Researcher: The target is Stage V sporulation protein G from Fibrobacter.

Target sequence: MNYMTMKKAELVAKINELESSINNGNKAAAFDCLSVTNVQVFPFKEGPSIGHMKGLAVVVLNDQMMIRGLRIMDGENGLYVGYPNDPFYKGEDFRCICNPITRLLREHIETCVLEKYQAAIAA

Starting minibinder sequence: SRKEDERRNRQLIIEFSKILIDAPTMEAWDLIAEFARNEAIEAYVASGDENAAQFAQDLQNLLTSGDSLEEKKAVVRKLLAEAKAAQ

This is the structural model for those sequences.
């Protein structure tokens, strides 16, 4: 009986089991969890600004979905991210055509965008 | 009032035109122009000011043209001069 042959076959089977488990978990996580995988910012130049808007941003989620027209805003409590709205909407309430609906995703996007923005204006 | 709307919209046109002229790449220019077009549409919907509608149309025409970045900026410089001449 060759211990090395038996042990090798057992190890390969174990490796295949682990790889399958990781791949299945990764597929589920890709659909259940959104994360920012790319950010582009365009800061406006110094001088007169349009209201409180400091620049624009684009984010890519999971390398699969792009959101353009994010606004970098300077509010009373510091910088925040505004989301695209429907320019034809006539209601008095604010209505976005695209926005995060969970606090965790909103905070994640905001962190990524504002970190990129701060780095861009510091250079 | 109608005059207040026209002044606000003229300032919107001036400020976005300046930002568009300074855009460093076509990708940045397109992003700014799409945003500015939508802001101009919103201004038109809120005020009825045809100057805002015309600006939105001008930006849309530039977005769908095959013009180079510098050709697009040249058109925007003309729009800026026209807006400044109006007050």
């Amino acid at each position: 009986m060759n211990y090395m042959t038996m042990k090798k076959a057992e190890l390969v089977a174990k490796i295949n089991e682990l790889e399958s488990s990781i791949n299945n978990g990764n597929k589920a996580a890709a659909f259940d969890c959104l994360s920012v995988t790319n950010v582009q910012v365009f800061p406006f130049k110094e001088g007169p600004s349009i209201g409180h808007m400091k620049g624009l941003a684009v984010v890519v989620l999971n390398d699969q979905m792009m959101i353009r027209g994010l606004r970098i805003m300077d509010g009373e409590n510091g910088l925040y991210v505004g989301y695209p709205n429907d320019p034809f909407y006539k209601g008095e309430d604010f209505r976005c055509i695209c926005n995060p609906i969970t606090r965790l995703l909103r905070e994640h996007i905001e962190t990524c965008v504002l970190e990129k923005y701060q780095a861009a204006i510091a250079a | 009032s109608r005059k207040e709307d026209e002044r606000r919209n003229r300032q919107l046109i001036i400020e976005f035109s300046k930002i568009l002229i300074d855009a460093p790449t076509m990708e940045a220019w397109d992003l700014i122009a799409e945003f500015a077009r939508n802001e101009a549409i919103e201004a038109y919907v809120a005020s009825g000011d045809e100057n805002a509608a015309q600006f939105a149309q001008d930006l849309q025409n530039l977005l769908t043209s095959g013009d180079s970045l510098e050709e697009k900026k040249a058109v925007v410089r003309k729009l800026l001069a026209e807006a400044k001449a109006a007050q």

Modeller: The structures and binding outcomes here are all computed predictions, not measurements.

Researcher: In what direction, if any, would A28G, in the binder's second helix, move binding?

Modeller: Downward, by prediction. A28 rests against target F42, and with glycine there the binder cannot be placed reliably. Losing the methyl group may cost packing or helix stability in this particular sequence. The starting sequence remains the working design.

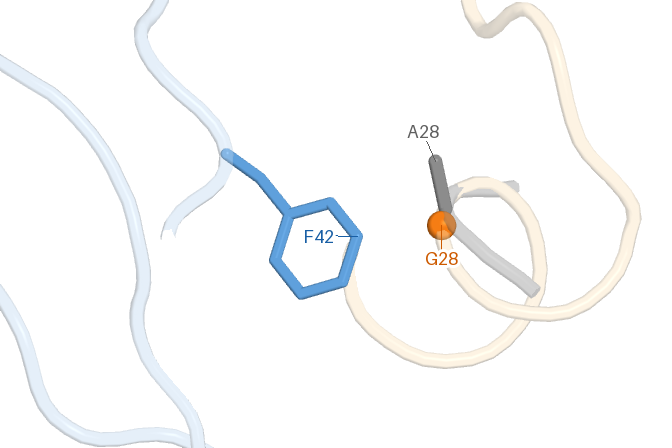
A28G beside target F42, with the old side chain in gray, the new in orange and target residues in blue. These views use one predicted model apiece and draw its polar contacts as dashes; the text follows the consensus of the predictions, so the two can differ.

Researcher: Is E34W+N38V, also in the second helix, worth synthesizing for tighter binding?

Modeller: No, it is predicted to bind far worse. Binder E34 forms a salt bridge with target R68, and binder N38 lies against target P87. The candidate has no dependable bound structure. Losing the charge pair is a plausible cause, but the two replacements cannot be judged separately.

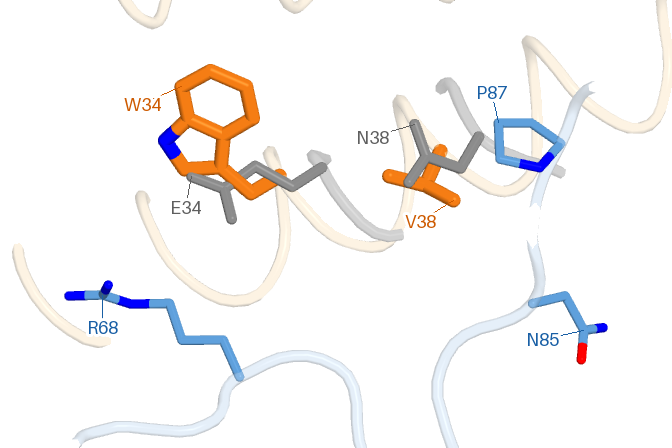
E34W+N38V with target R68, N85 and P87.

Researcher: Does I41W retain, exceed or fall short of the working design's binding?

Modeller: It falls far short in the prediction. I41, on the second helix, fits against the target's loop residues P87 and F88. Tryptophan is also hydrophobic but much bulkier, and no convincing complex emerges, which suggests that room here is limited.

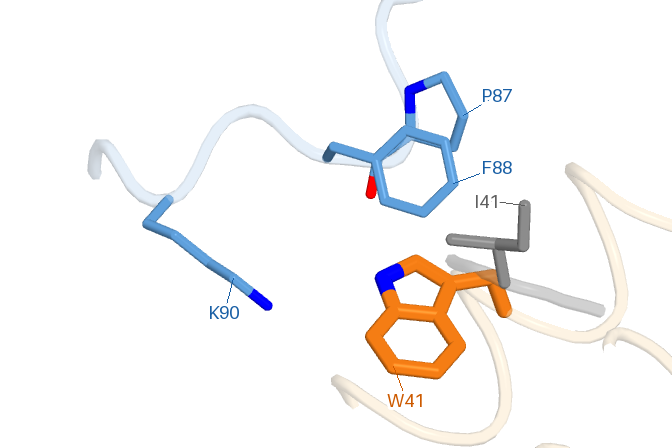
I41W with target P87, F88 and K90.

Researcher: Which way would D30W, in the second helix, move binding?

Modeller: Sharply downward, as modelled. D30 only grazes target R68, yet replacing it leaves the binder's placement uncertain. A negative charge near that arginine may help, but so faint a contact does not explain so large a drop.

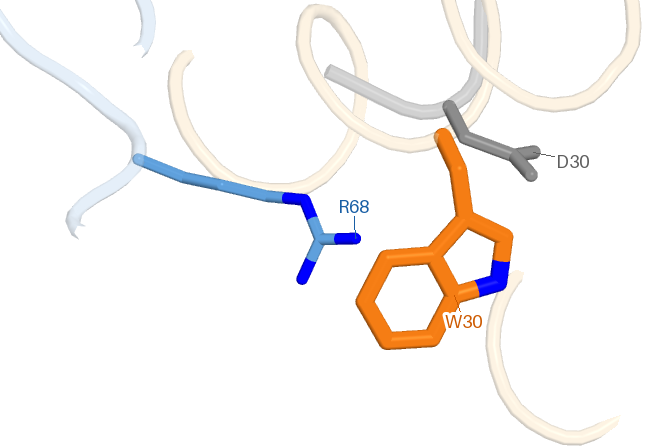
D30W with target R68.

Researcher: Would I19W+I32P, one replacement in each of the first two helices, be worth making?

Modeller: No, expect much weaker binding. Binder I19 nestles against target F44 and I50, while binder I32 just reaches target L56. The candidate's own contacts are unresolved. Tryptophan could crowd the hydrophobic patch, and proline could disrupt the helix's backbone hydrogen bonds. Either might be responsible.

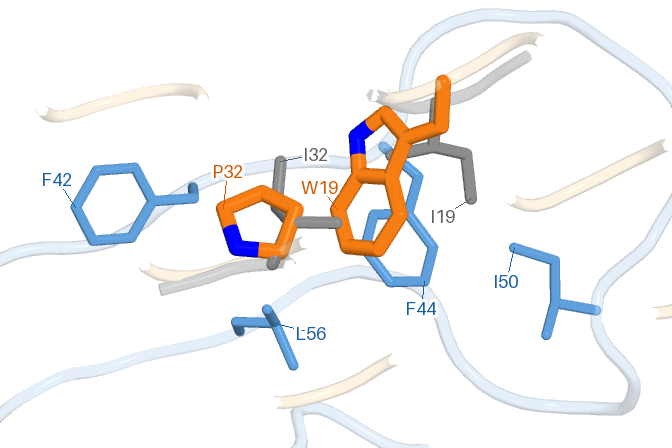
I19W+I32P with target F42, F44, I50 and L56.

Researcher: How does F16V+E39Q compare with the working design?

Modeller: Its predicted binding falls far short. On the binder's first helix F16 contacts target I50, and on the second E39 skims target R71 and N85. The candidate shrinks a hydrophobic side chain and removes a charge, but it gives no trustworthy structure, and the loss cannot be assigned to one change.

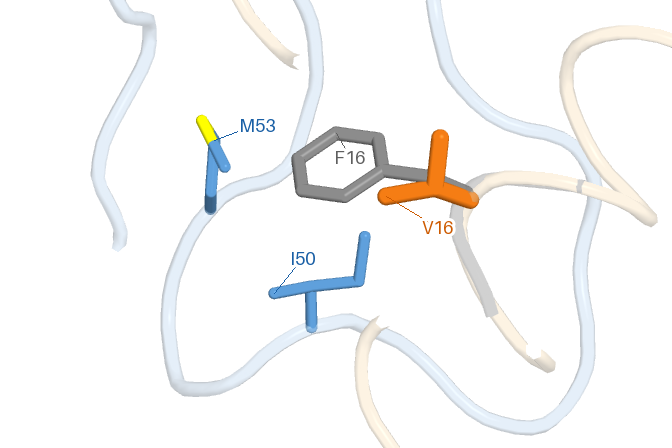
F16V laid onto the earlier design's pose, with target I50 and M53.

Researcher: Where would E15I+L31F take binding?

Modeller: Steeply downward, according to the prediction. E15, on the binder's first helix, leans on target I50, and L31, on the second, covers the target's strand residues L56 and V58. No clear binding mode remains. A rigid ring may fit those strands poorly, though E15I could also contribute.

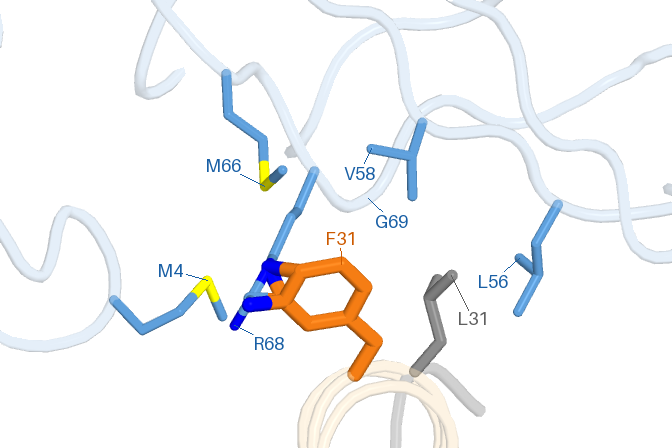
L31F with target residues including L56, V58, M66 and R68.

Researcher: Is F35L+E42D, both in the second helix, worth synthesizing?

Modeller: No, its computed binding is much worse. Binder F35 spans target M53, L56 and R71, while binder E42 hydrogen-bonds to target N85 and touches P87. Both new side chains are smaller and may not reach those partners, although the complex is too uncertain to show this.

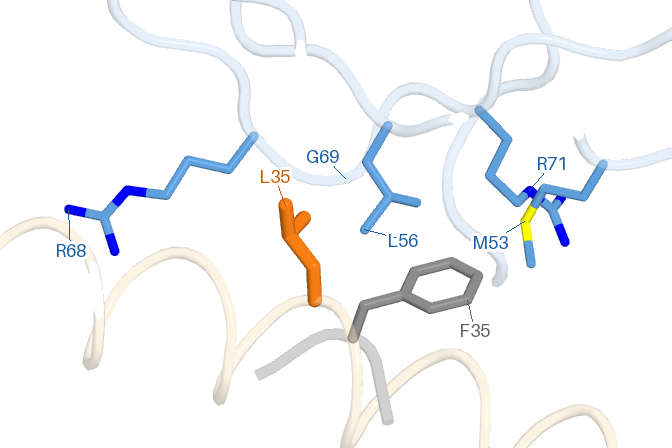
F35L with target M53, L56, R68, G69 and R71.

Researcher: Does E15D+L31V match, exceed or fall short of the working design?

Modeller: It exceeds it in predicted binding and becomes the working design. Binder D15 hydrogen-bonds to target S49, where glutamate lay against target I50. Binder V31 meets target F42 and L56, where leucine met L56 and V58. Elsewhere, binder I32 gains target F44, and binder N38 loses target P87. The shorter side chains may let the helices settle differently, but neither earns the credit alone.

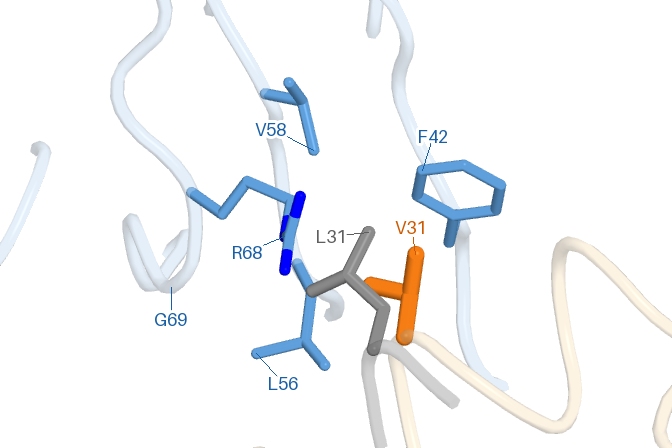
L31V with target F42, L56, V58, R68 and G69.

Researcher: In what direction would I19E+A28N move binding from there?

Modeller: Far downward, by prediction. Binder I19 now sits against target F44 and P48, and binder A28 against target F42. The candidate has no reliable docked position. Charged or polar groups on these nonpolar surfaces would probably shed water without finding compensating partners.

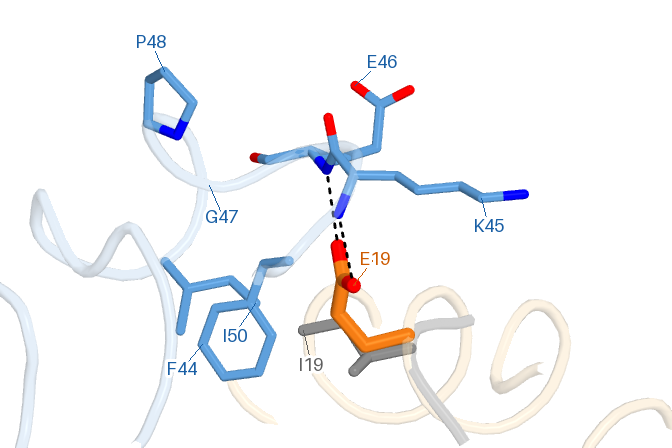
I19E with target residues including F44, K45, P48 and I50.

Researcher: Is F16T, in the first helix, worth making for tighter binding?

Modeller: No, on this working design it is predicted to bind worse. F16 has no consistent target contact here, and threonine only brushes target I50. Binder I32 also loses its contact with target F44, so the effect may be indirect.

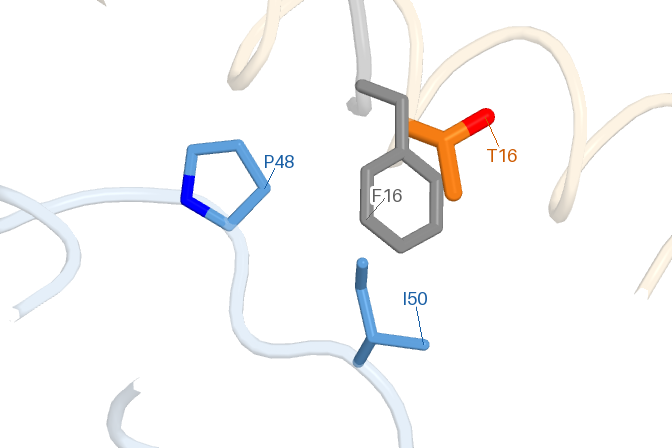
F16T with target P48 and I50.

Researcher: Does A28S+V31F retain, exceed or fall short of the working design's binding?

Modeller: It falls short, as modelled. Binder S28 keeps alanine's contact with target F42. Binder F31 also keeps target F42, but trades L56 for V58 and R68, and farther along the helix binder I41 loses target F88. The ring may displace the helix. Both candidates with F31 fare worse, though each carries a second replacement.

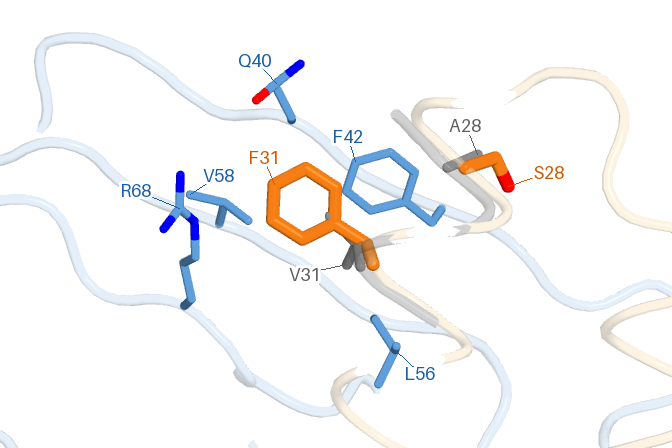
A28S+V31F with target Q40, F42, L56, V58 and R68.

Researcher: Which way would E42H, in the second helix, move binding?

Modeller: Strongly upward in the prediction, so it joins the working design. Histidine lies against target P87, as glutamate does, and binder N38 regains its contact with that proline. Aromatic rings often stack well on proline, which may favor histidine over an acidic side chain, but the contacts only partly explain a gain this large.

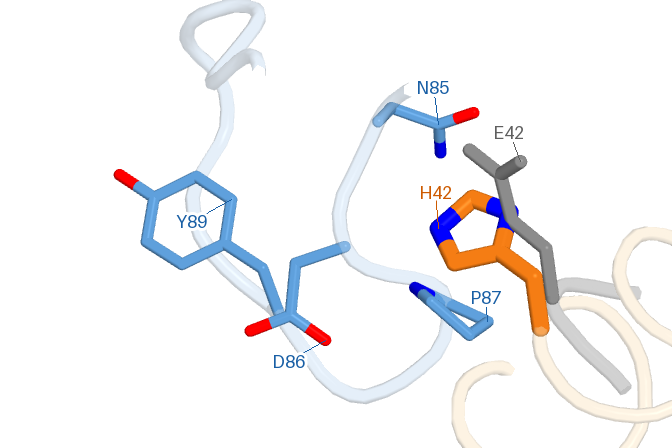
E42H with target N85, D86, P87 and Y89.

Researcher: Is F16T+A28G worth synthesizing on that background?

Modeller: Yes, likely so. It is predicted to bind better, and both replacements carry forward. Binder position 16 exchanges a faint contact with target P48 for one with I50. Binder G28 hardly reaches target F42, which alanine rests on, while binder I32 gains packing against target L56.

Each replacement alone is unfavorable in an earlier working design. Smaller residues may allow a closer fit when paired, or once binder H42 is present, but the contacts do not settle why.

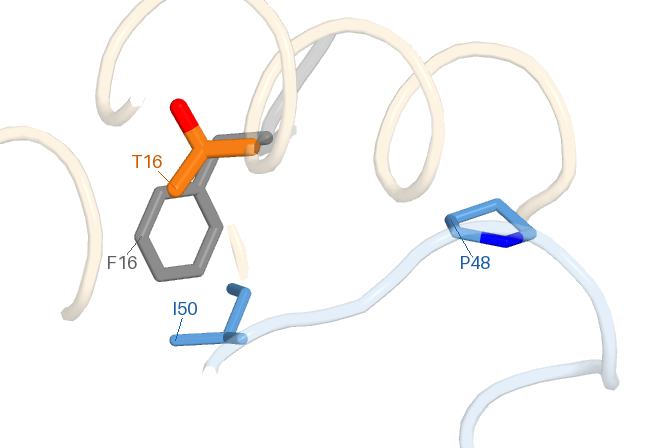
F16T with target P48 and I50.

Researcher: How does F35E, in the second helix, compare with this working design?

Modeller: Its expected binding falls far short. The F35 ring sits among target I50, M53, L56 and R71, and with glutamate no credible complex is found. Although an arginine is nearby, this largely hydrophobic site seems to need a broad nonpolar side chain, which also fits the result for F35L+E42D.

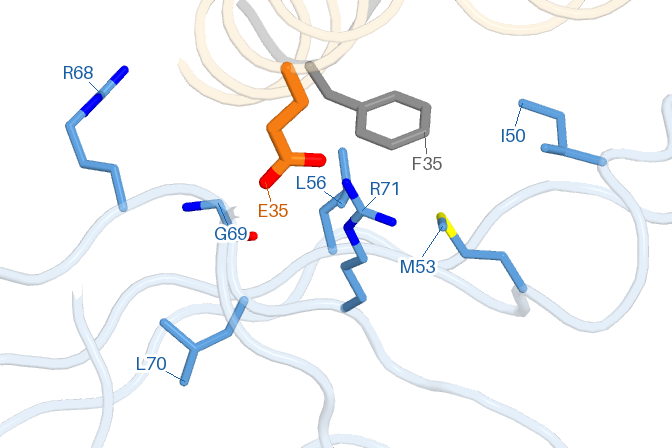
F35E laid onto the earlier design's pose, with target residues including I50, M53, L56 and R71.

Researcher: In what direction, if any, would A46K move binding?

Modeller: Upward, as computed, and it enters the working design. A46, on the second helix, makes no lasting contact with the target. The longer lysine lightly touches the target loop at Y89, K90, G91 and E92, and binder H42 gains a hydrogen bond to the backbone of target Y89. Attraction to target E92 may help position the loop, though no salt bridge appears.

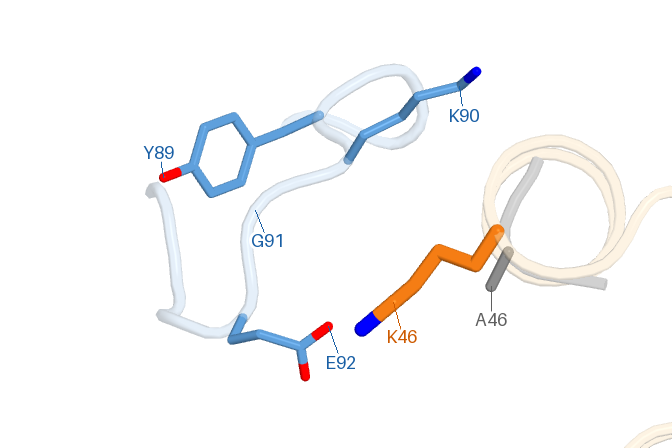
A46K with target Y89, K90, G91 and E92.

Researcher: Is T16W worth making if I want tighter binding?

Modeller: Probably not, as predicted binding is about the same. Binder T16 now rests on target I50, whereas tryptophan reaches target F44, P48 and M53. Binder Q11 and D15 gain hydrogen bonds to target S49, and D15 also meets target P48. In exchange, binder I19 loses target I50, binder D22 loses target K45, and binder E39 loses its salt bridge to target R71. The gains and losses seem to cancel, and threonine stays.

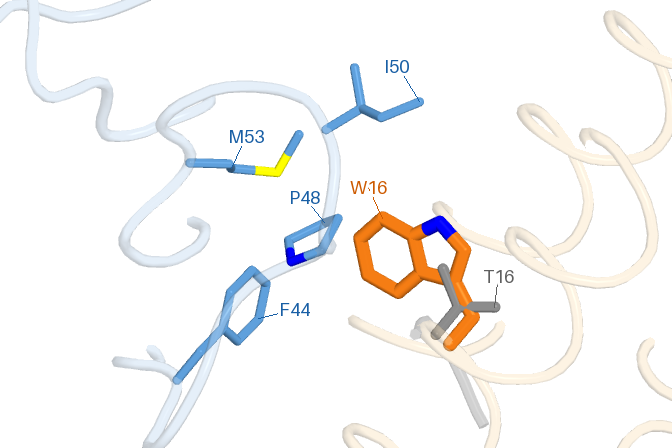
T16W with target F44, P48, I50 and M53.

Researcher: Does I19V, in the first helix, retain, exceed or fall short of the working design's binding?

Modeller: It is predicted to retain it. Valine touches target F44 and I50 just as isoleucine does, although binder V31 loses target V58. A slightly smaller branched hydrophobic residue appears sufficient. The working design keeps I19.

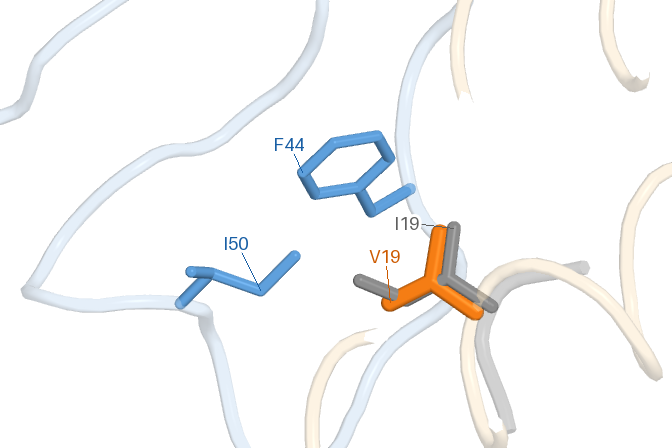
I19V with target F44 and I50.

Researcher: Which candidate ranks best overall?

Modeller: The one carrying E15D+F16T+A28G+L31V+E42H+A46K. Its interface is modelled with confidence, and its predicted binding is far better than that of the starting design.

Its sequence: SRKEDERRNRQLIIDTSKILIDAPTMEGWDVIAEFARNEAIHAYVKSGDENAAQFAQDLQNLLTSGDSLEEKKAVVRKLLAEAKAAQ

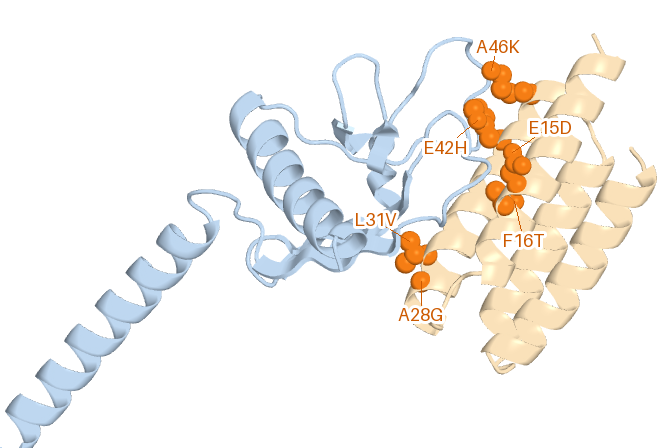
The whole final complex, with the target pale blue, the binder pale orange and side chains that differ from the start as orange spheres.

Researcher: What does this target want from a binder?

Modeller: The predictions favor a hydrophobic center with well-matched side chains. That means an aromatic binder F35 against target M53, L56 and R71, a compact binder V31 against target F42, L56 and V58, and binder I32 on target L56. On the first helix, isoleucine or valine at position 19 covers target F44 and I50. Beside it, binder D15 and T16 meet target I50, and binder D22 meets target K45.

Around that center, they favor binder glutamates at 34 and 39, paired with target R68 and R71. The target loop from P87 to E92 takes binder N38, I41 and V45 as packing partners, and the clearest single gains come here, from histidine at binder position 42 and lysine at 46.

They disfavor tryptophan at binder positions 30 and 41 and glutamate at 35. Evidence from paired replacements also cautions against charge or bulk at 19, phenylalanine at 31, proline at 32 and losing the acid at 34. Positions 16 and 28 depend on the surrounding sequence, so replacements there are best judged in the design that will carry them.